# Designing a minibinder against a Fervidibacillus tRNA methyltransferase

The target was tRNA 5-hydroxyuridine methyltransferase from Fervidibacillus.

Target sequence: MLDGKLKEYLNEKIPEKSPLLKEIENYAKKEYIPIMEPYSMEVLLQLLKLYKPKTILEIGTAIGYSAIRMAMATDATIVTVEKDPQRIQMARKFILQSELSNRIVLLEGDALNIVEKVELYAPYDCLFIDAAKVQYKTFFTNYEKYLTERAVIITDNVLFKGYVYDSGPPNKKLQRIGKKIDEYNQWLLTHPAYDTVILPVGDGMSVSIGKCKSNGVKK

Starting binder: RRFGRGEPLTDDEIDEIASFALEEFGPLAEDILRSESEDALRESRGDDTEELYEYLIDKVPDDLFDEAEDAARRLLRAIDRVLERRRQ

Here is the predicted structure of the unmutated complex.
């Protein structure tokens, strides 16, 4: 992750956001709802502008901040999954206020048990995993079959405060969770079907790009 | 974040916060009890919500870590609501 002065410099250079986006950010802060760190969000959006996906699957809607930001930055349809009723209620409110309801499909349910609804909107050009740190590999393997051949998979928080490389304050629980995330990172970096890089922005962001396969045969 | 915003928590505030902790963490871990939450709050003396977070989340099995983080966030919000009453 970035040092304090560099992080401060980069955050200060982020353009002013709309009143709606500020409202969502303020709500998340007050209610302790996790949303992407500001600079990580800018990097994600820049990658998506370059890639120009048609359909994005997001695991972890929360209150809709990233779904709205991704829909604003691209022409994509965002299919996003959330199970928490209070977060769903707020996400629907903010999505309505954004006037992006025609491009954001909120699926209510547990991402471990919602594959049939997700399948209805397949295939996806992009999978964004932004929830449930102990389930990253499960989400990847459950949903990869609904992706296009050259799909991009992005996982947030893959550096987990430095615990993946033993750099966090002492805490045995967080060290064990960090080891599990490190195992996901190693699995992903050695995956035969994807080329992966880990970006040291925010709390880490992995970017996996599907390898081109002969004659388009898929798993 | 500091409990009590520089002032010790009262016994009534500890009881209320411990009740929120039991409600949020009880389903996630068998050994999270009201008395453990009260002990953690008294021992911290309002120094840092991070200490309470780490103490409580350690009681939850690793495969429920994400649920425990969500519960901890709701507890932090509940603590803020208790402390907001001091200004009224």
């Amino acid at each position: 992750m970035l040092d304090g002065k560099l992080k401060e410099y980069l955050n200060e250079k982020i353009p002013e956001k709309s009143p709606l986006l500020k409202e969502i950010e303020n709500y998340a802060k007050k209610e302790y709802i996790p949303i992407m760190e500001p600079y990580s969000m800018e990097v994600l959006l820049q990658l998506l502008k370059l890639y120009k996906p048609k359909t994005i699957l997001e695991i972890g809607t929360a209150i809709g901040y990233s779904a709205i930001r991704m829909a604003m930055a691209t022409d994509a349809t965002i299919v996003t999954v959330e199970k928490d009723p209070q977060r769903i209620q707020m996400a629907r409110k903010f999505i309505l206020q954004s006037e992006l309801s025609n491009r954001i499909v909120l699926l209510e349910g547990d991402a471990l048990n919602i594959v049939e609804k997700v399948e209805l909107y397949a295939p996806y050009d992009c999978l964004f995993i932004d929830a449930a740190k102990v389930q990253y590999k499960t989400f990847f393997t459950n949903y990869e079959k609904y992706l296009t051949e050259r799909a991009v998979i992005i996982t947030d928080n893959v550096l987990f405060k430095g615990y993946v490389y033993d750099s966090g304050p002492p805490n045995k629980k967080l060290q064990r969770i960090g080891k599990k995330i490190d195992e996901y990172n190693q699995w992903l970096l050695t995956h035969p079907a994807y080329d992966t890089v880990i970006l040291p922005v925010g709390d880490g962001m992995s970017v996996s790009i599907g390898k081109c396969k002969s004659n388009g045969v898929k798993k | 974040r500091r409990f009590g915003r520089g002032e010790p928590l009262t016994d009534d505030e500890i009881d209320e916060i411990a009740s929120f902790a039991l409600e949020e963490f009880g389903p996630l871990a068998e050994d999270i009890l009201r008395s453990e939450s009260e002990d953690a709050l008294r021992e911290s003396r309002g120094d840092d919500t991070e200490e309470l977070y780490e103490y409580l989340i350690d009681k939850v099995p690793d495969d429920l870590f994400d649920e425990a983080e969500d519960a901890a966030r709701r507890l932090l919000r509940a603590i803020d609501r208790v402390l907001e009453r001091r200004r009224q």

All structures and binding outcomes here were computed predictions, and none was measured in an experiment.

## The binder's fourth helix and the loop before it

The first variant swapped Phe65 to Pro, Asp66 to Glu and Arg73 to Trp. Benchmarked against the starting design, it ranked far lower for predicted binding, and could not be placed reliably on the target. Phe65 had nestled among the target's Phe160, Lys173, Leu174 and Ile177, Asp66 had hydrogen-bonded to the backbone of target Lys133 and Val134, and Arg73 had rested against target Tyr32 and Pro34. Proline removes the aromatic ring and can distort a helix, making it a plausible culprit, but the swaps were not separated.

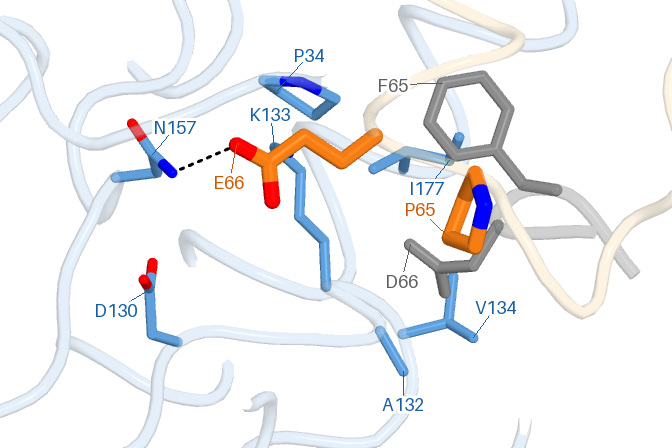
Phe65 to Pro and Asp66 to Glu near target Ala132, Lys133, Val134 and Ile177, with old side chains gray, new ones orange and target residues blue. Each close-up shows one of several predicted models, with close polar atoms joined by dashes; the text follows the consensus of the predictions, so the two can differ.

The binder carrying Asp58 to Phe, Arg77 to Asp and Asp80 to Arg showed a large loss of predicted affinity compared with the start. No dependable pose emerged. Asp58, in helix 3, had only grazed target Lys173, but Arg77 had formed a salt bridge with target Glu31, and Asp80 a hydrogen bond with target Tyr32. Reversing those charges may have hurt, particularly by putting an acid beside Glu31.

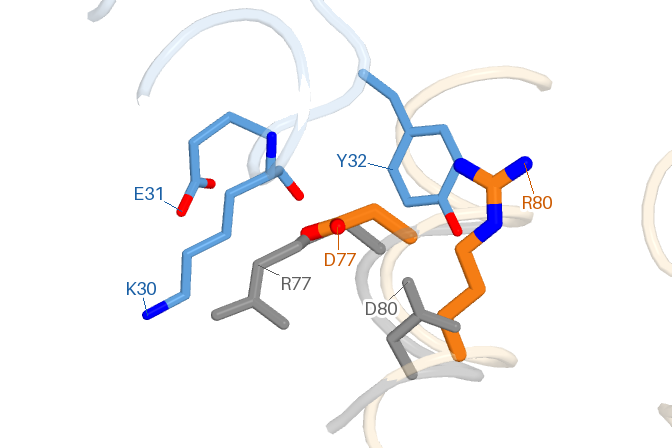
Arg77 to Asp and Asp80 to Arg, laid onto the earlier pose beside target Lys30, Glu31 and Tyr32.

Swapping Asp70 to Trp alone sharply lowered predicted affinity. The aspartate had formed a salt bridge with target Arg87, which tryptophan cannot do, and in this sequence the ring found no convincing alternative.

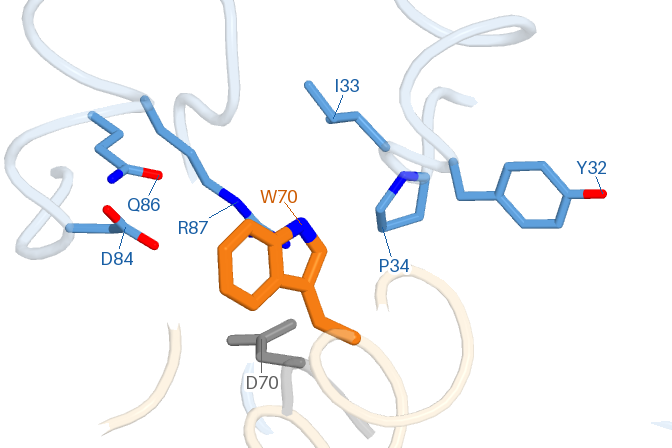
Asp70 to Trp near target Ile33, Pro34 and Arg87.

The outcome of Glu69 to Val, Leu76 to Met and Arg77 to Ile was a large loss of computed binding, with the binder's position left uncertain. The swaps removed Glu69's salt bridge to target Lys133 and Arg77's to target Glu31, and replaced a leucine lying against target Tyr32. Valine and isoleucine also favor helices less than the residues they replaced, though no single cause could be assigned.

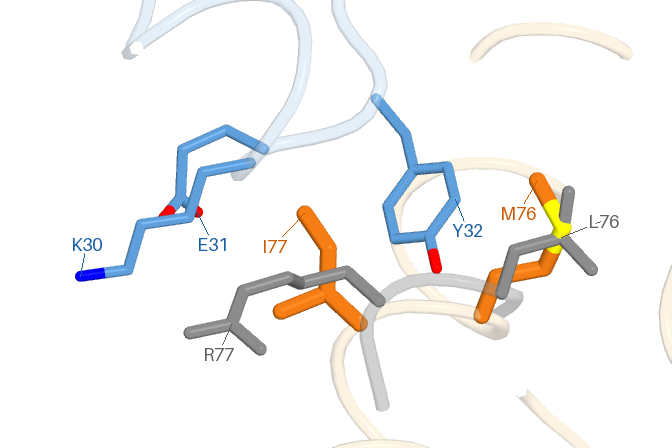
Arg77 to Ile and Leu76 to Met beside target Lys30, Glu31 and Tyr32.

The Val60 to Asp variant ranked far below the start for predicted binding and gave no trustworthy complex. Val60, in the loop before helix 4, had hydrogen-bonded to target Lys173 through its backbone. Aspartate keeps those backbone atoms, so the contact alone did not explain the result. Perhaps the valine side chain helped hold the loop in shape.

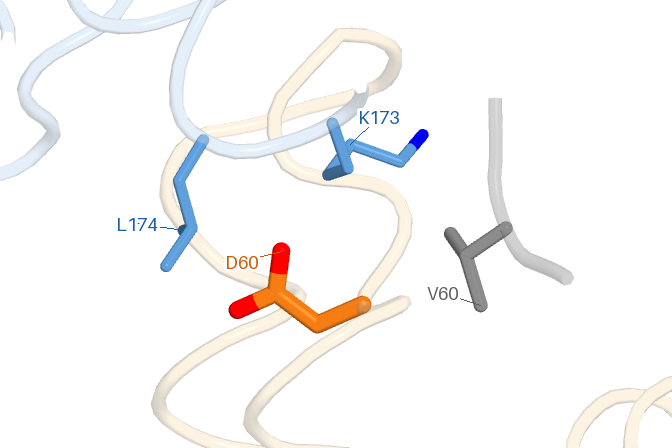
Val60 to Asp, laid onto the earlier pose near target Lys173 and Leu174.

## Around the target's Lys133 loop

With Glu69 to Gln, the binder showed a gain in predicted affinity over the start, and this became the best design so far. The helix 4 salt bridge to target Lys133 gave way to a hydrogen bond with the same residue. Glutamine keeps glutamate's reach without its charge, so a neutral partner may have suited this spot on an already acidic stretch of helix.

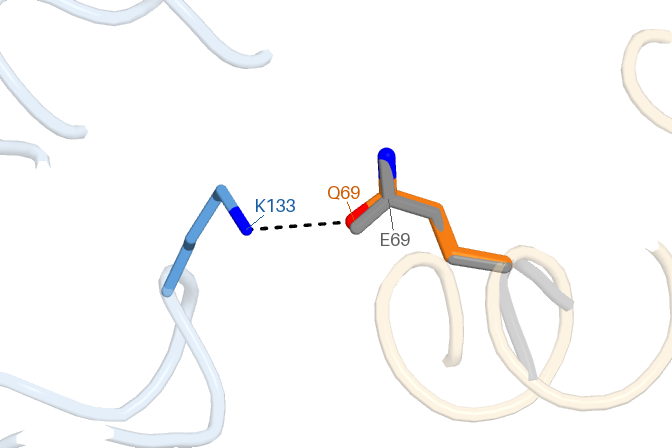
Glu69 to Gln beside target Lys133.

Together, Pro8 to Glu, Tyr53 to Leu and Asp66 to Glu left predicted affinity about unchanged and were not kept. Positions 8 and 53 had no lasting contact with the target before or after. The longer Glu66 hydrogen-bonded to the backbone of target Ala132 instead of Lys133 and Val134. Binder Gln69 lost its bond to Lys133 and binder Asp62 stopped leaning on target Arg176, while binder Arg73 moved clear of Lys133's positive charge. These shifts may have offset one another.

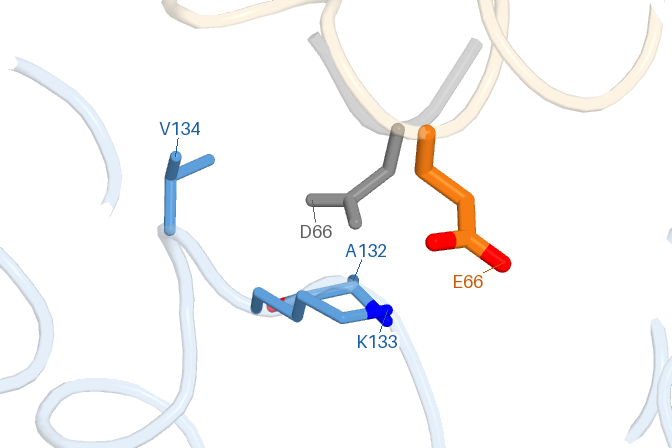
Asp66 to Glu beside target Ala132, Lys133 and Val134.

The outcome of Glu30 to Ala, Leu33 to Glu and Ile79 to Val was no real change in modelled binding, so the Gln69 design stayed. Neither the two loop positions nor position 79 in helix 4 engaged the target consistently, with old or new side chains.

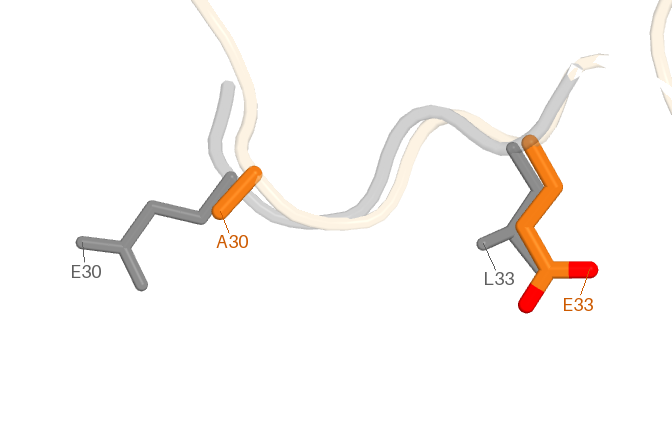
Glu30 to Ala and Leu33 to Glu, with no target residue close enough to draw.

## The middle of helix 4 and its surroundings

The variant combining Asp31 to Gly, Ser37 to Ile and Asp70 to Trp ranked higher for predicted binding than the Gln69 design, and all three swaps were carried forward. Position 31, in a loop, and position 37, in helix 2, stayed off the interface. Trp70 traded the salt bridge for packing against target Ile33, Pro34 and Arg87, a reasonable setting for a broad aromatic ring. Binder Arg73 no longer sat near Arg87's like charge, although binder Arg74 now did.

The same tryptophan had fared very badly alone in the starting design. Its effect therefore seemed to depend on Gln69, Gly31, Ile37 or some combination, and the gain could not be credited to it alone.

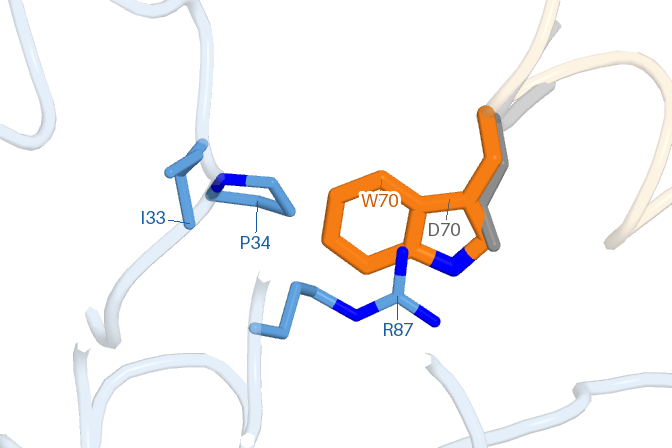
Asp70 to Trp against target Ile33, Pro34 and Arg87.

Compared with this new best design, the binder carrying Asp66 to Phe showed a steep loss of predicted affinity and no reliable docking position. Phenylalanine is bulky and cannot accept the hydrogen bonds that aspartate took from the backbone of target Lys133 and Val134. Since glutamate had been tolerated in an earlier combination, this site probably needed a hydrogen-bond acceptor more than an exact length.

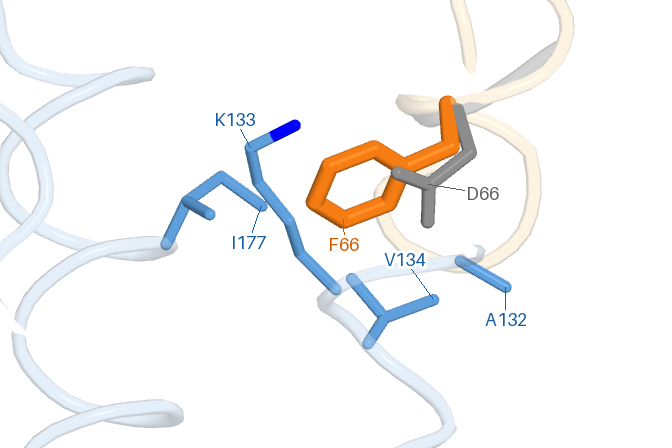
Asp66 to Phe, laid onto the earlier pose near target Ala132, Lys133, Val134 and Ile177.

Gln69 to His lowered predicted affinity by a wide margin. The hydrogen bond to target Lys133 disappeared, and histidine merely brushed target Pro34. Binder Asp66 also exchanged its backbone partner Val134 for Ala132, and binder Trp70 picked up target Ala62. The shorter, stiffer histidine presumably could not meet the lysine as glutamine and glutamate had.

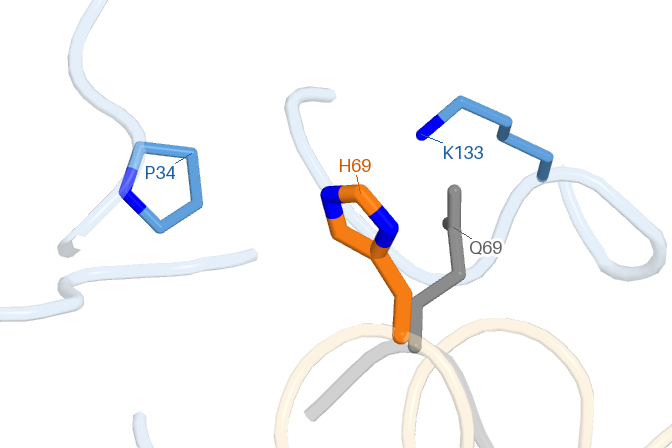
Gln69 to His near target Pro34 and Lys133.

## The binder's loops and helix 3

The outcome of Pro61 to Arg was a large loss of computed binding, with no well-defined complex. Pro61 had made only glancing contact with target Lys173, but it lay between binder Val60, which bonded to that lysine, and binder Asp62, which formed salt bridges with it and target Arg176. Losing proline's rigidity may have loosened the loop, and the added positive charge may have been repelled.

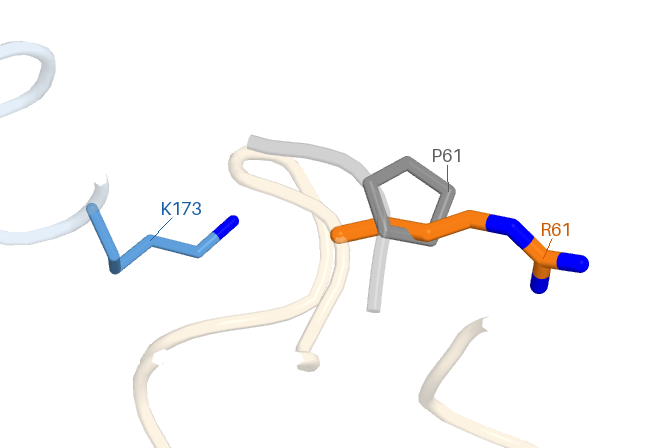
Pro61 to Arg near target Lys173.

The variant with only Leu33 to Glu ranked level with the best design so far for predicted binding and was not adopted. This loop position again stayed clear of the target. Binder Ile57 lost its packing against target Lys173, at no evident cost.

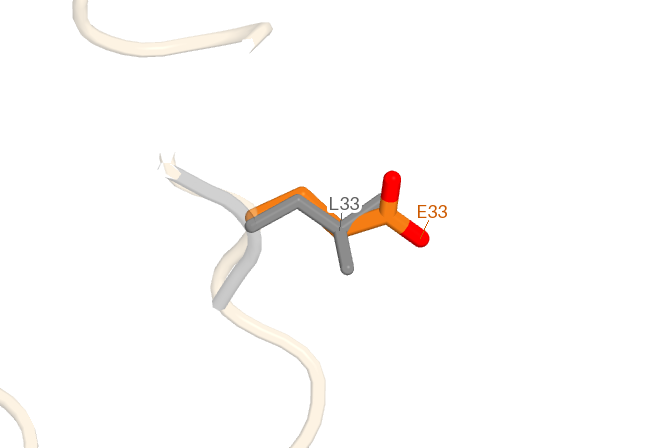
Leu33 to Glu, with no target residue close enough to draw.

The binder carrying Glu51 to Arg showed essentially no change in predicted affinity, and the swap was dropped. Neither side chain at this helix 3 position held a contact with the target, which probably explained why a full charge reversal mattered so little.

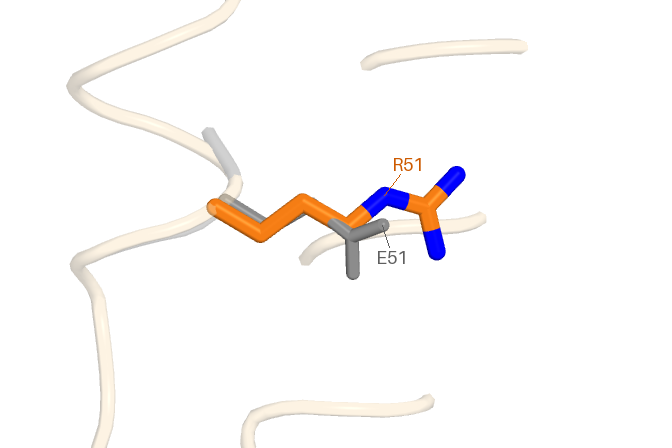
Glu51 to Arg, with no target residue close enough to draw.

## Along the target's Glu31 and Tyr32

Ile57 to Val, Arg73 to Ile and Asp80 to Asn together lowered predicted affinity. The smaller Val57 scarcely reached target Lys173. Ile73 still lay against target Tyr32 and Pro34, and Asn80 kept the hydrogen bond to Tyr32. Further off, binder Asp66 lost its bond to target Val134, gaining one to Ala132 and a salt bridge with Lys133. That rearrangement might have contributed, but a similar backbone shift had accompanied the neutral Glu66 variant, so the cause remained unclear.

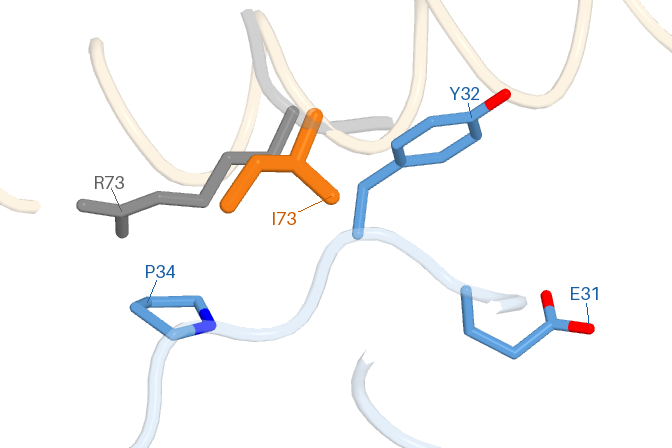
Arg73 to Ile near target Glu31, Tyr32 and Pro34.

The outcome of Arg77 to Ala was no real change in modelled binding, and the arginine was retained. Alanine gave up the salt bridge to target Glu31 and most of the packing against target Lys30, Glu31 and Tyr32, but also removed a positive charge near Lys30. The salt bridge thus looked dispensable, suggesting that its loss alone had not sunk the earlier Asp77 and Ile77 variants.

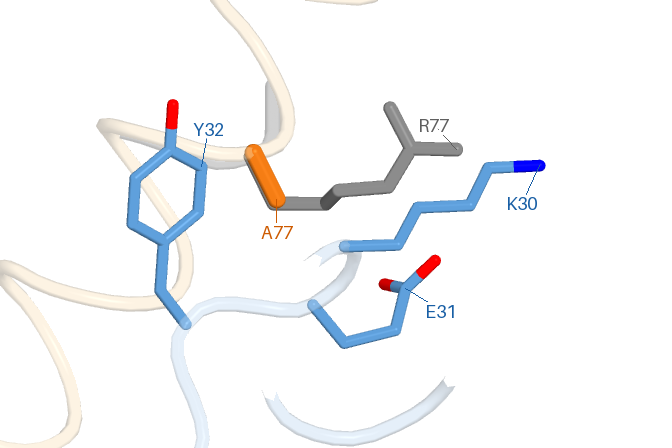
Arg77 to Ala beside target Lys30, Glu31 and Tyr32.

## What the target wants from a binder

The best design overall carried Asp31 to Gly, Ser37 to Ile, Glu69 to Gln and Asp70 to Trp. It ranked far above the start for predicted binding, with a confidently modelled interface.

Final binder: RRFGRGEPLTDDEIDEIASFALEEFGPLAEGILRSEIEDALRESRGDDTEELYEYLIDKVPDDLFDEAQWAARRLLRAIDRVLERRRQ

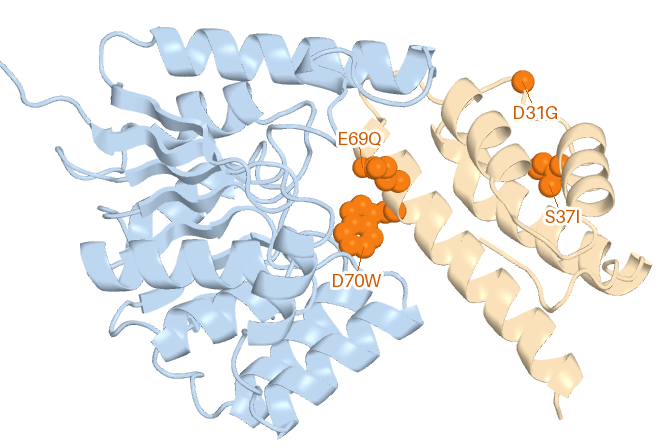
The whole final complex, with the target pale blue, the binder pale orange and side chains that differ from the start as orange spheres.

The predictions favored a binder that laid helix 4 across the target, with Val60 and Pro61 preserved in the preceding loop and an acidic Asp62 facing target Lys173 and Arg176. Phe65 supplied hydrophobic bulk against target Phe160, Leu174 and Ile177, though neither it nor Asp62 was changed alone. Position 66 favored an acid able to bond to the backbone of the target's Lys133 loop, and position 69 a long, flexible polar side chain, with glutamine the best tried. Trp70 suited target Ile33, Pro34 and Arg87, but was seen to do so only alongside Gln69, Gly31 and Ile37.

Elsewhere, binder Glu67 paired with target Lys83, and binder Arg1, Arg73, Leu76 and Asp80 gathered around target Tyr32. Position 77 tolerated alanine, and positions 33 and 51 accepted new charges. The predictions argued most clearly against aspartate at 60, arginine at 61, phenylalanine at 66, histidine at 69, and tryptophan at 70 without its accompanying swaps.